Redesigning an antibody Fv against a nuclear transport factor 2 family protein

The target is a nuclear transport factor 2 family protein from Sphingomonadaceae, and the binder is an antibody Fv with heavy chain H and light chain L. The structures and binding outcomes described here were computed by a structure prediction model; none was measured. Residues are numbered sequentially along each chain shown, and binder residues carry the prefix H: or L:.

Target sequence: MSDQGAVARRVAEKCRQFENRFRAGQLAVMVQEFYLPDAIMEGRELPAQIGHEAITRLFIEVREVCRSIEIEIDPITVIGPVAFGNITNRNTLMTGDVEIHRVLMIWQEKDGDWFVSRDFFFAEQGLLLSELDLVPLVERRPARNRKPRGQVASKAQAR

Starting design: VH: QVQLQQSGAELVKPGASVKLSCTPSGFKLKNQVVQWVKQRPEQGLEWIGRIIVVNGKIKYDPKFQGKATITADTSSNTAYLQLSSLTSEDTAVYYCASVEVRILFIPRPDYWGQGTTVTVSS VL: DIEMTQSPSSLGVSVGEKVTMSCKSSQNIWNERYQKYQLAWYQQKPGQSPKLLIYWASTRVSGVPDRFTGTGSGTDFTLTISSVKAEDLAVYYCQQPDSDQRTFGAGTKLELK

Predicted structure:
Amino acid sequence: MSDQGAVARRVAEKCRQFENRFRAGQLAVMVQEFYLPDAIMEGRELPAQIGHEAITRLFIEVREVCRSIEIEIDPITVIGPVAFGNITNRNTLMTGDVEIHRVLMIWQEKDGDWFVSRDFFFAEQGLLLSELDLVPLVERRPARNRKPRGQVASKAQAR
Amino acid sequence: QVQLQQSGAELVKPGASVKLSCTPSGFKLKNQVVQWVKQRPEQGLEWIGRIIVVNGKIKYDPKFQGKATITADTSSNTAYLQLSSLTSEDTAVYYCASVEVRILFIPRPDYWGQGTTVTVSS
Amino acid sequence: DIEMTQSPSSLGVSVGEKVTMSCKSSQNIWNERYQKYQLAWYQQKPGQSPKLLIYWASTRVSGVPDRFTGTGSGTDFTLTISSVKAEDLAVYYCQQPDSDQRTFGAGTKLELK
């Protein structure tokens, strides 16, 4: 019963809505629209935050130092009413610096829509805009190995 | 190795003002929380206040409200503590300390400067 | 306002002794987000700036010897040095690093008998 294309489009729409709500400071609504009521957010250095109240309080604190979050979505796998995949959050601090988070997201279908049930993350090294070239994380990356001949050009692989 | 460099000792008269500086060595101030601590001779540590440089928000201990002014200048990579209307009770060593702001991560241990001695002498 | 009360104010010791010192906060200092008590222990040797030893009540900073142990819960916290060395002679401060007020205790001075 999964349509990976339709689910992927809806997940992307939810991520764009999340970004807009965060930028506007509408954090309670953002959390209600994005997460299940019993969703769990946790990370390597962050104990589990359970439910809308805890997750909203956490994003209130994040918003004190972060002006925007941009979500780059890796391909998702859909299995019935469950979908999962990795994302990359580009968190732009009020200084303009960017802190990168890798996240595993587990989505569940509820009442004809999709919501995050699990959100597990850890910080990667920050990519400071003024100190590093930014590489689009959602675009292709050349295969890198010790021998360049092993690198595969994949532009013919649409989908 | 000292990773926060503080300005040199100050000998000042009562009623004057003084401005102390704190400069990171090898890292940028803009992603730091900088705090200031007072220690009178043979006395304990007193927290003065802090600035979250990322968002510019400042908090003071009530005892230092009106006495201390904390600022930061990201273009010169320097944090400042200004003390006004100096009295003999302001004679102390003043420390800066900083910790990096990280999103959704446990705060890291802080770095401390070497301290600046302020002597108020009539 | 959170007050931090340390005892004793000074403590005479011999090298090799086990010592304990107390820190009490006027309020419970549990941090719900991190599920830990927000309490720090600092060491200050003569002529030096303070050095963080322990944070989150019981987590040693990397490089701090394991003879230093922080314990406690609620409002009552203890720093223990299992076998004092000469280099441990210092003043020890507890601190509650709340974002609104970061209050130090008055300190416990560890000195030779």

In the starting pose, the long CDR-H3 loop did most of the work. H:I103 lay among target V62, C66, N91, L93, E99 and H101, and its backbone hydrogen-bonded to E99. Beside it, H:V101 met V65, and H:L104 met L58, V62, H101 and F121. H:R102 formed a salt bridge with E99, and H:R108 formed one with E45. From CDR-H1, H:K30 and H:N31 reached target D97. From CDR-H2, H:V54 covered V65, M94 and T95, while H:N55 and H:K57 engaged E64. On the light chain, L:R33 in CDR-L1 sat against the helix residues L58 and E61. The site is therefore a greasy patch edged with acids.

The first step combined K to S at position H:28, in CDR-H1, with R to I at position L:33. H:K28 had no steady target contact. L:R33 paired its charge with E61, lay against L58 and E61, and hydrogen-bonded to Q49 through its backbone. The edited design is predicted to bind more tightly and became the current lead. L:I33 kept the backbone bond to Q49 and rested on R57, L58 and E61, while H:S28 still touched nothing steadily. A likely reason is that a greasy side chain suits L58, though the two edits were not separated.

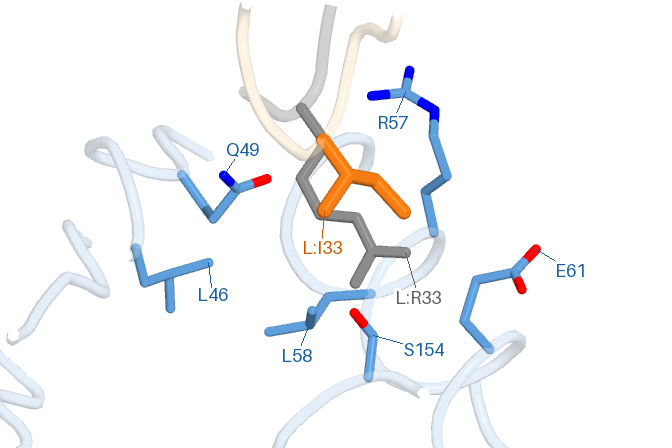
Edit R to I at position L:33, with the old side chain in gray, the new one in orange and target residues including Q49, R57, L58 and E61 in blue. Only one of the repeated predictions is pictured each time, with dashes for its possible hydrogen bonds; the description keeps to bonds found in a majority of the models.

The next step made three edits in CDR-H3: E to K at position H:100, I to L at position H:103, and R to D at position H:108. In the current lead, H:E100 and H:R108 had no steady contact, while H:I103 filled the patch around C66, N91, L93, E99 and H101. Computed binding went up, and this design became the current lead. H:L103 sat against V62, C66, N91 and L93 and kept its backbone bond to E99; H:K100 met L128, and H:D108 stayed free. The pose shifted, costing H:N55 and H:K57 their bonds to E64. Leucine is as large and greasy as isoleucine, which probably let it keep the patch filled, but the gain cannot be assigned to one edit.

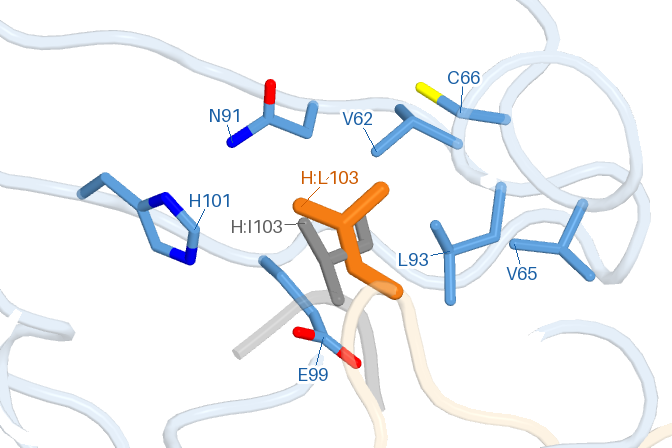
Edit I to L at position H:103, shown with target V62, C66, N91, L93 and E99.

The next step paired N to D at position H:31, in CDR-H1, with I to L at position H:106, in CDR-H3. H:N31 rested on T95 and hydrogen-bonded to D97; H:I106 only grazed Q151. Predicted affinity decreased sharply, so the current lead stayed. H:D31 now stood near D97, acid beside acid, while H:L106 lay against E45. Repulsion between the two negative charges is a plausible cause, although the leucine may have contributed.

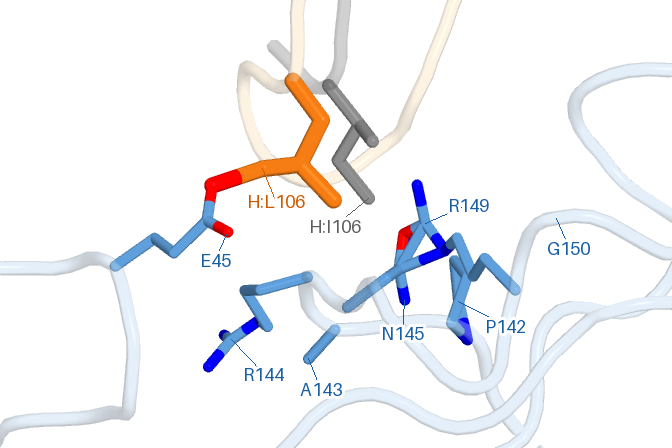
Edit I to L at position H:106, shown with target E45 and nearby residues such as P142 and R149.

Three CDR-H3 edits followed: L to R at position H:103, F to L at position H:105, and D to E at position H:108. H:L103 filled the greasy patch, H:F105 lay along Q151, V152, A156 and Q157, and H:D108 was free. The edited design underperformed the current lead in silico by a wide margin and was dropped. The predicted pose was a different one, in which H:R103 merely brushed E61 and the other two new residues held nothing. A long, charged side chain probably fits poorly among V62, C66 and L93, though three edits changed together.

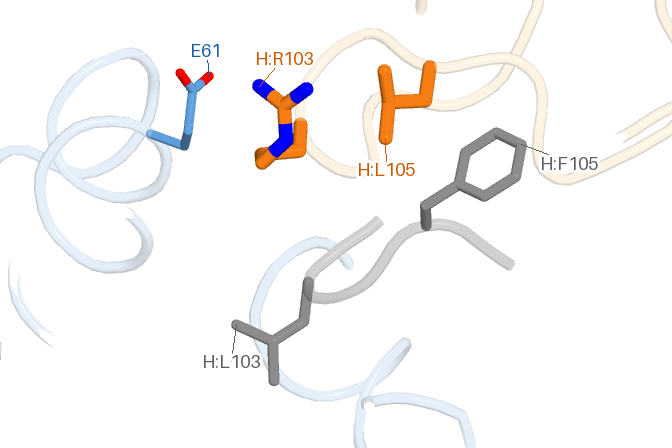
Edits L to R at position H:103 and F to L at position H:105 near target E61, with the old binder laid onto the new pose.

The next step joined N to Y at position H:55, in CDR-H2, with two CDR-L3 edits, S to Y at position L:99 and R to S at position L:102. H:N55 grazed M94, L:S99 was free, and L:R102 grazed Q157. This design is predicted to bind worse, and the current lead was kept. H:Y55 actually gained a hydrogen bond to the backbone of E64 and covered M94, while the light-chain replacements touched nothing steadily. These contacts do not explain the loss.

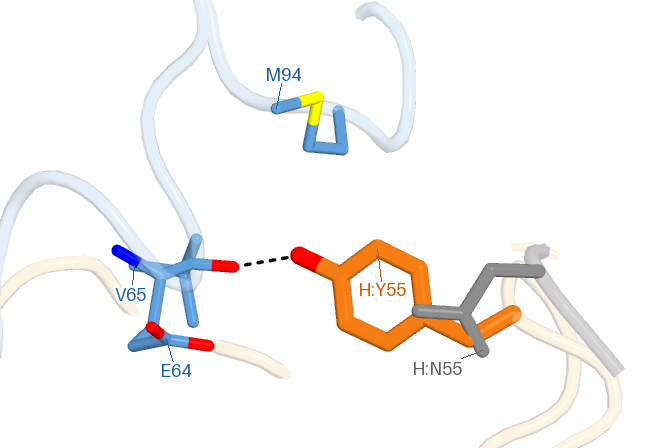
Edit N to Y at position H:55, shown with target E64, V65 and M94.

Two arginines came next in CDR-H3: L to R at position H:104 and I to R at position H:106. H:L104 rested on F121, and H:I106 only brushed Q151. Computed binding went down, and the edits were not carried forward. H:R104 now leaned on V152, and H:R106 skimmed E45 and Q157. Giving up a greasy contact with aromatic F121 may have cost more than the new charges returned.

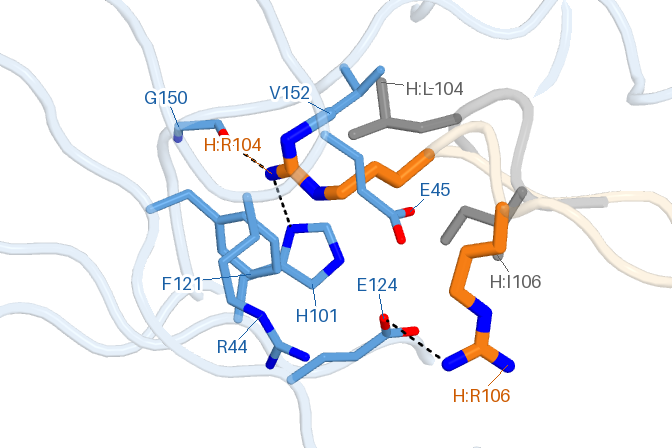
Edits L to R at position H:104 and I to R at position H:106, shown with target E45, F121 and V152.

The next step changed N to S at position H:31, in CDR-H1, and I to L at position H:52, in CDR-H2. H:N31 rested on T95 and hydrogen-bonded to D97; H:I52 had no steady contact. The new design outperforms its parent in silico and became the current lead. H:S31 only skimmed T95 and D97, but H:L52 now lay against M94. That added greasy contact may have outweighed the lost hydrogen bond, though the edits were not tested apart.

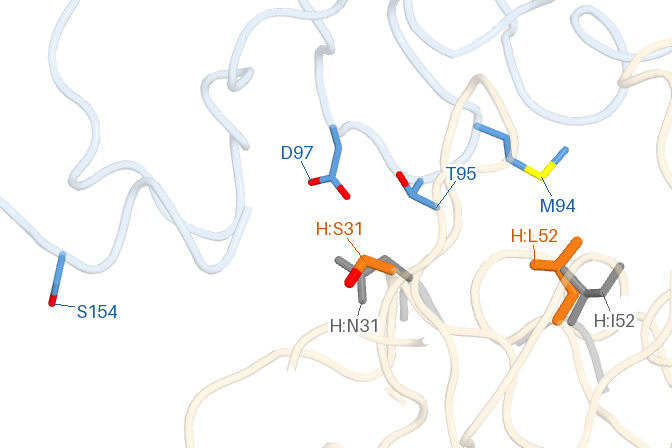
Edits N to S at position H:31 and I to L at position H:52, shown with target M94, T95 and D97.

Another step combined N to A at position H:55, F to G at position H:105 and D to Y at position L:98, in CDR-L3. In the current lead, H:N55 grazed M94, and the other two touched nothing steadily. Predicted affinity decreased, leaving the current lead in place. The three new residues made no better contact than the old ones. Elsewhere, L:Y34 in CDR-L1 lost its hold on L46, which may be part of the reason.

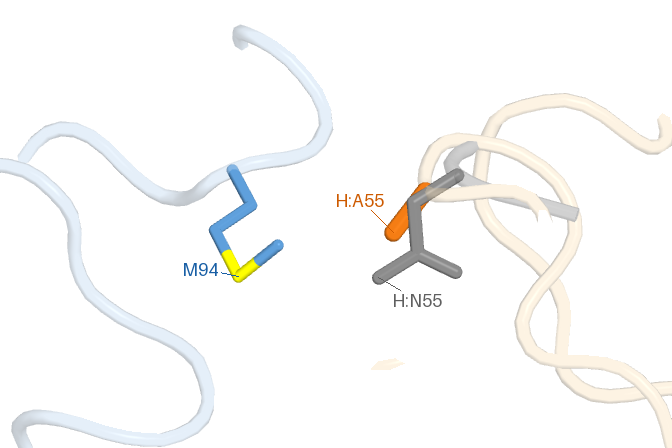
Edit N to A at position H:55, shown with target M94.

Two CDR-H3 edits followed: K to S at position H:100 and L to V at position H:103. H:K100 brushed D97, and H:L103 filled the patch of V62, C66, N91, L93 and H101, with its backbone bonded to E99. This design is predicted to bind far more weakly, so the current lead stood. H:V103 kept the backbone bond and touched V62, E99 and H101, but no longer reached C66, N91 or L93; H:S100 was free. Valine is shorter than leucine and probably left the patch underfilled, although the lost lysine could matter too.

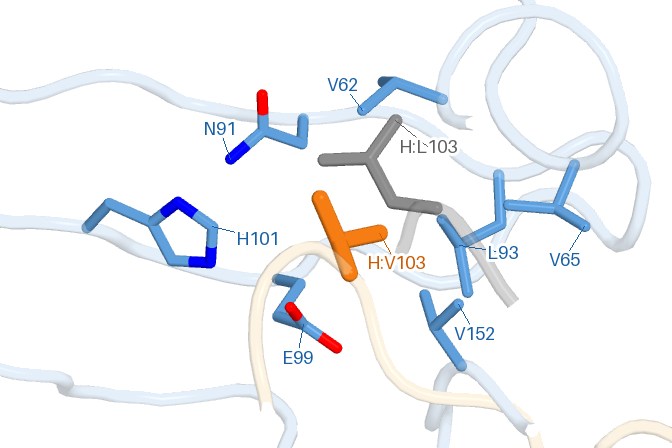
Edit L to V at position H:103, shown with target V62, N91, L93, E99 and H101.

The next trio was V to A at position H:53, in CDR-H2, F to G at position H:105 and I to L at position H:106. None of the old residues had a steady contact. The result underperforms in silico, and the current lead was retained. H:L106 gained a backbone hydrogen bond to E45 and rested against it, H:G105 brushed E45, and H:A53 stayed free. The contacts improved locally, so they do not explain the drop.

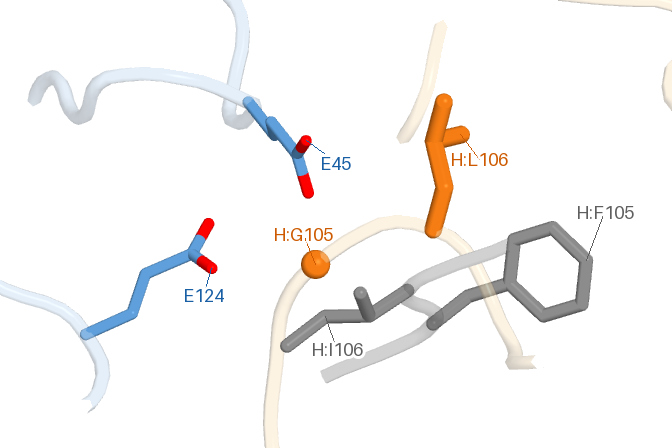
Edits F to G at position H:105 and I to L at position H:106, shown with target E45 and E124.

Next came S to G at position H:31 and Y to F at position L:34. H:S31 skimmed T95 and D97, while L:Y34 lay on L46. Computed binding went down steeply, and the edits were set aside. L:F34 still covered L46, and H:G31 brushed only T95. Both edits remove a hydroxyl group, which may matter, but the contacts do not account for so large a loss.

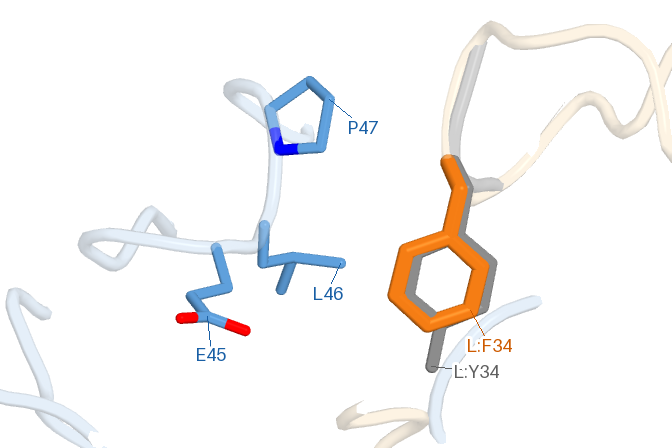
Edit Y to F at position L:34, shown with target E45, L46 and P47.

The next step combined V to P at position H:54, F to G at position H:105 and I to L at position H:106. H:V54 covered M94 and T95; the other two had no steady contact. This version is predicted to bind worse, and the current lead was unchanged. H:P54 moved to V65, H:G105 grazed E45, L46 and F121, and the backbone of H:L106 bonded to that of E45. Meanwhile H:L103 lost V62 and its backbone bond to E99, a likely cost, though no single edit can be blamed.

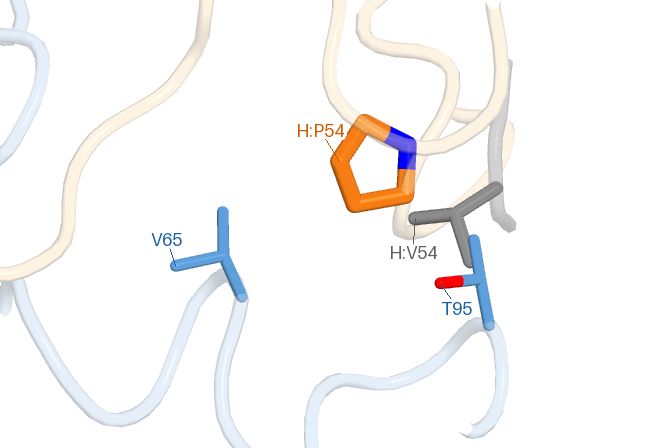
Edit V to P at position H:54, shown with target V65 and T95, with the old binder laid onto the new pose.

Another pair was K to D at position H:100 and Y to K at position L:34. H:K100 brushed D97, and L:Y34 lay on L46. Predicted affinity decreased greatly, so neither edit was kept. In a different pose, H:D100 grazed K155 and L:K34 grazed E45 and P47. Lysine lacks the aromatic ring that had covered L46, a plausible part of the loss.

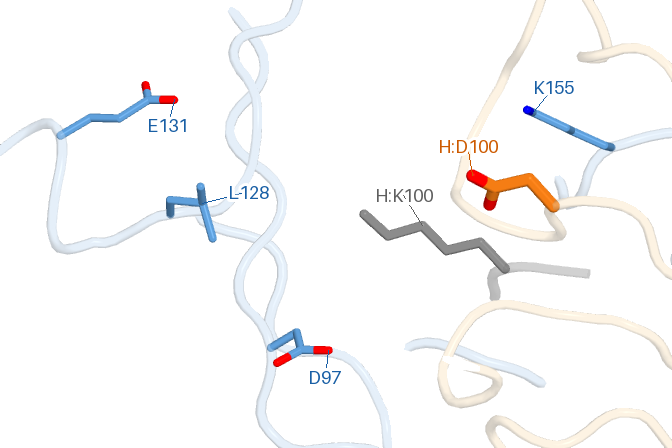
Edit K to D at position H:100, shown with target D97, L128, E131 and K155.

The next step made K to L at position H:100, E to R at position L:32 and Y to H at position L:34. H:K100 brushed D97, L:E32 brushed R57, and L:Y34 lay on L46. The design is predicted to bind more weakly, and the current lead held. The pose was different again: L:R32 formed a salt bridge with E53 but crowded R57, H:L100 was free, and L:H34 only skimmed P47. Like charges at L:R32 and R57 may have offset the new salt bridge.

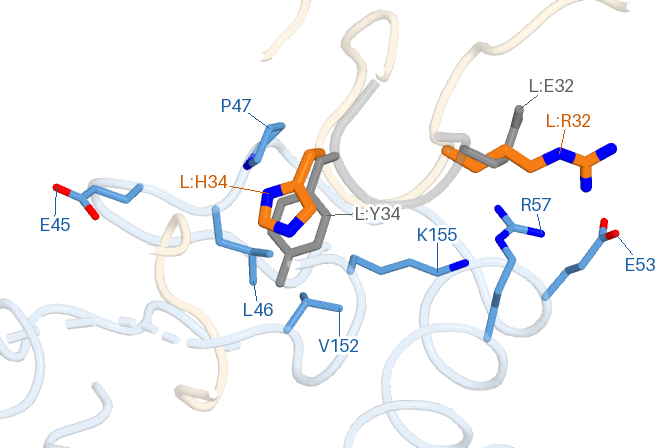
Edits E to R at position L:32 and Y to H at position L:34, shown with target L46, P47, E53 and R57.

Then came L to N at position H:103 with Y to L at position L:34. H:L103 filled the greasy patch and bonded to E99 through its backbone, while L:Y34 lay on L46. Computed binding fell by a large margin, and the current lead remained. In another different pose, H:N103 grazed Q151 and V152, and L:L34 grazed P47. Polar asparagine is probably a poor match for the greasy patch, though the lost tyrosine may have added to the damage.

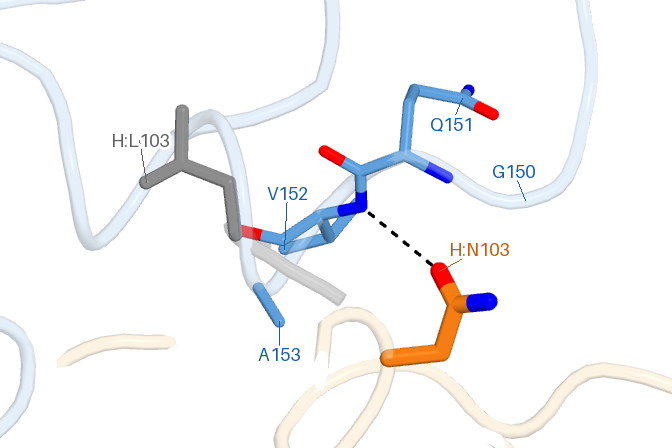
Edit L to N at position H:103, shown with target Q151 and V152, with the old binder laid onto the new pose.

The overall best was the design that brought in H:S31 and H:L52, together with the earlier H:S28, H:K100, H:L103, H:D108 and L:I33. It is predicted to bind far better than the starting design, with moderate confidence in its interface.

Best design: VH: QVQLQQSGAELVKPGASVKLSCTPSGFSLKSQVVQWVKQRPEQGLEWIGRILVVNGKIKYDPKFQGKATITADTSSNTAYLQLSSLTSEDTAVYYCASVKVRLLFIPDPDYWGQGTTVTVSS VL: DIEMTQSPSSLGVSVGEKVTMSCKSSQNIWNEIYQKYQLAWYQQKPGQSPKLLIYWASTRVSGVPDRFTGTGSGTDFTLTISSVKAEDLAVYYCQQPDSDQRTFGAGTKLELK

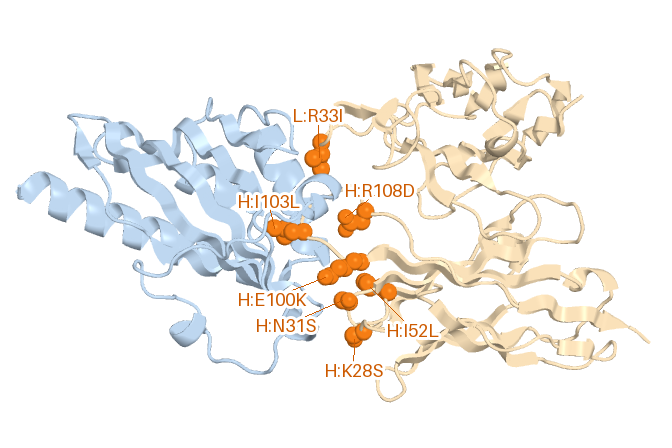
The whole complex, with the target in pale blue, the binder in pale orange and the side chains that differ from the starting design as orange spheres.

What the predictions favor is a greasy CDR-H3 centered on H:L103, which sits among V62, C66, N91, L93 and H101 while its backbone bonds to E99. Arginine, valine and asparagine there all came with large predicted losses, each alongside other edits. H:V101 against V65 and T95, and H:L104 against F121, extend this core; arginine at H:104 appeared only in a weaker design. In CDR-H2, H:L52 and H:V54 cover M94, and both positions seem to want modest greasy side chains.

On the light chain, L:I33 suits R57, L58 and E61, L:Y34 covers L46, and L:Q35 rests on P47 and hydrogen-bonds to the backbone of A48. Phenylalanine, lysine, histidine and leucine at L:34 all came in weaker designs, never alone, so keeping tyrosine is the cautious choice. Small, polar serine is favored at H:31, where an acid would face D97. Lysine at H:100 is likewise worth keeping, since serine, aspartate and leucine there appeared only in weaker designs. The clearest things to avoid are polar, charged or shortened side chains at H:103, and new contacts bought by disturbing that core.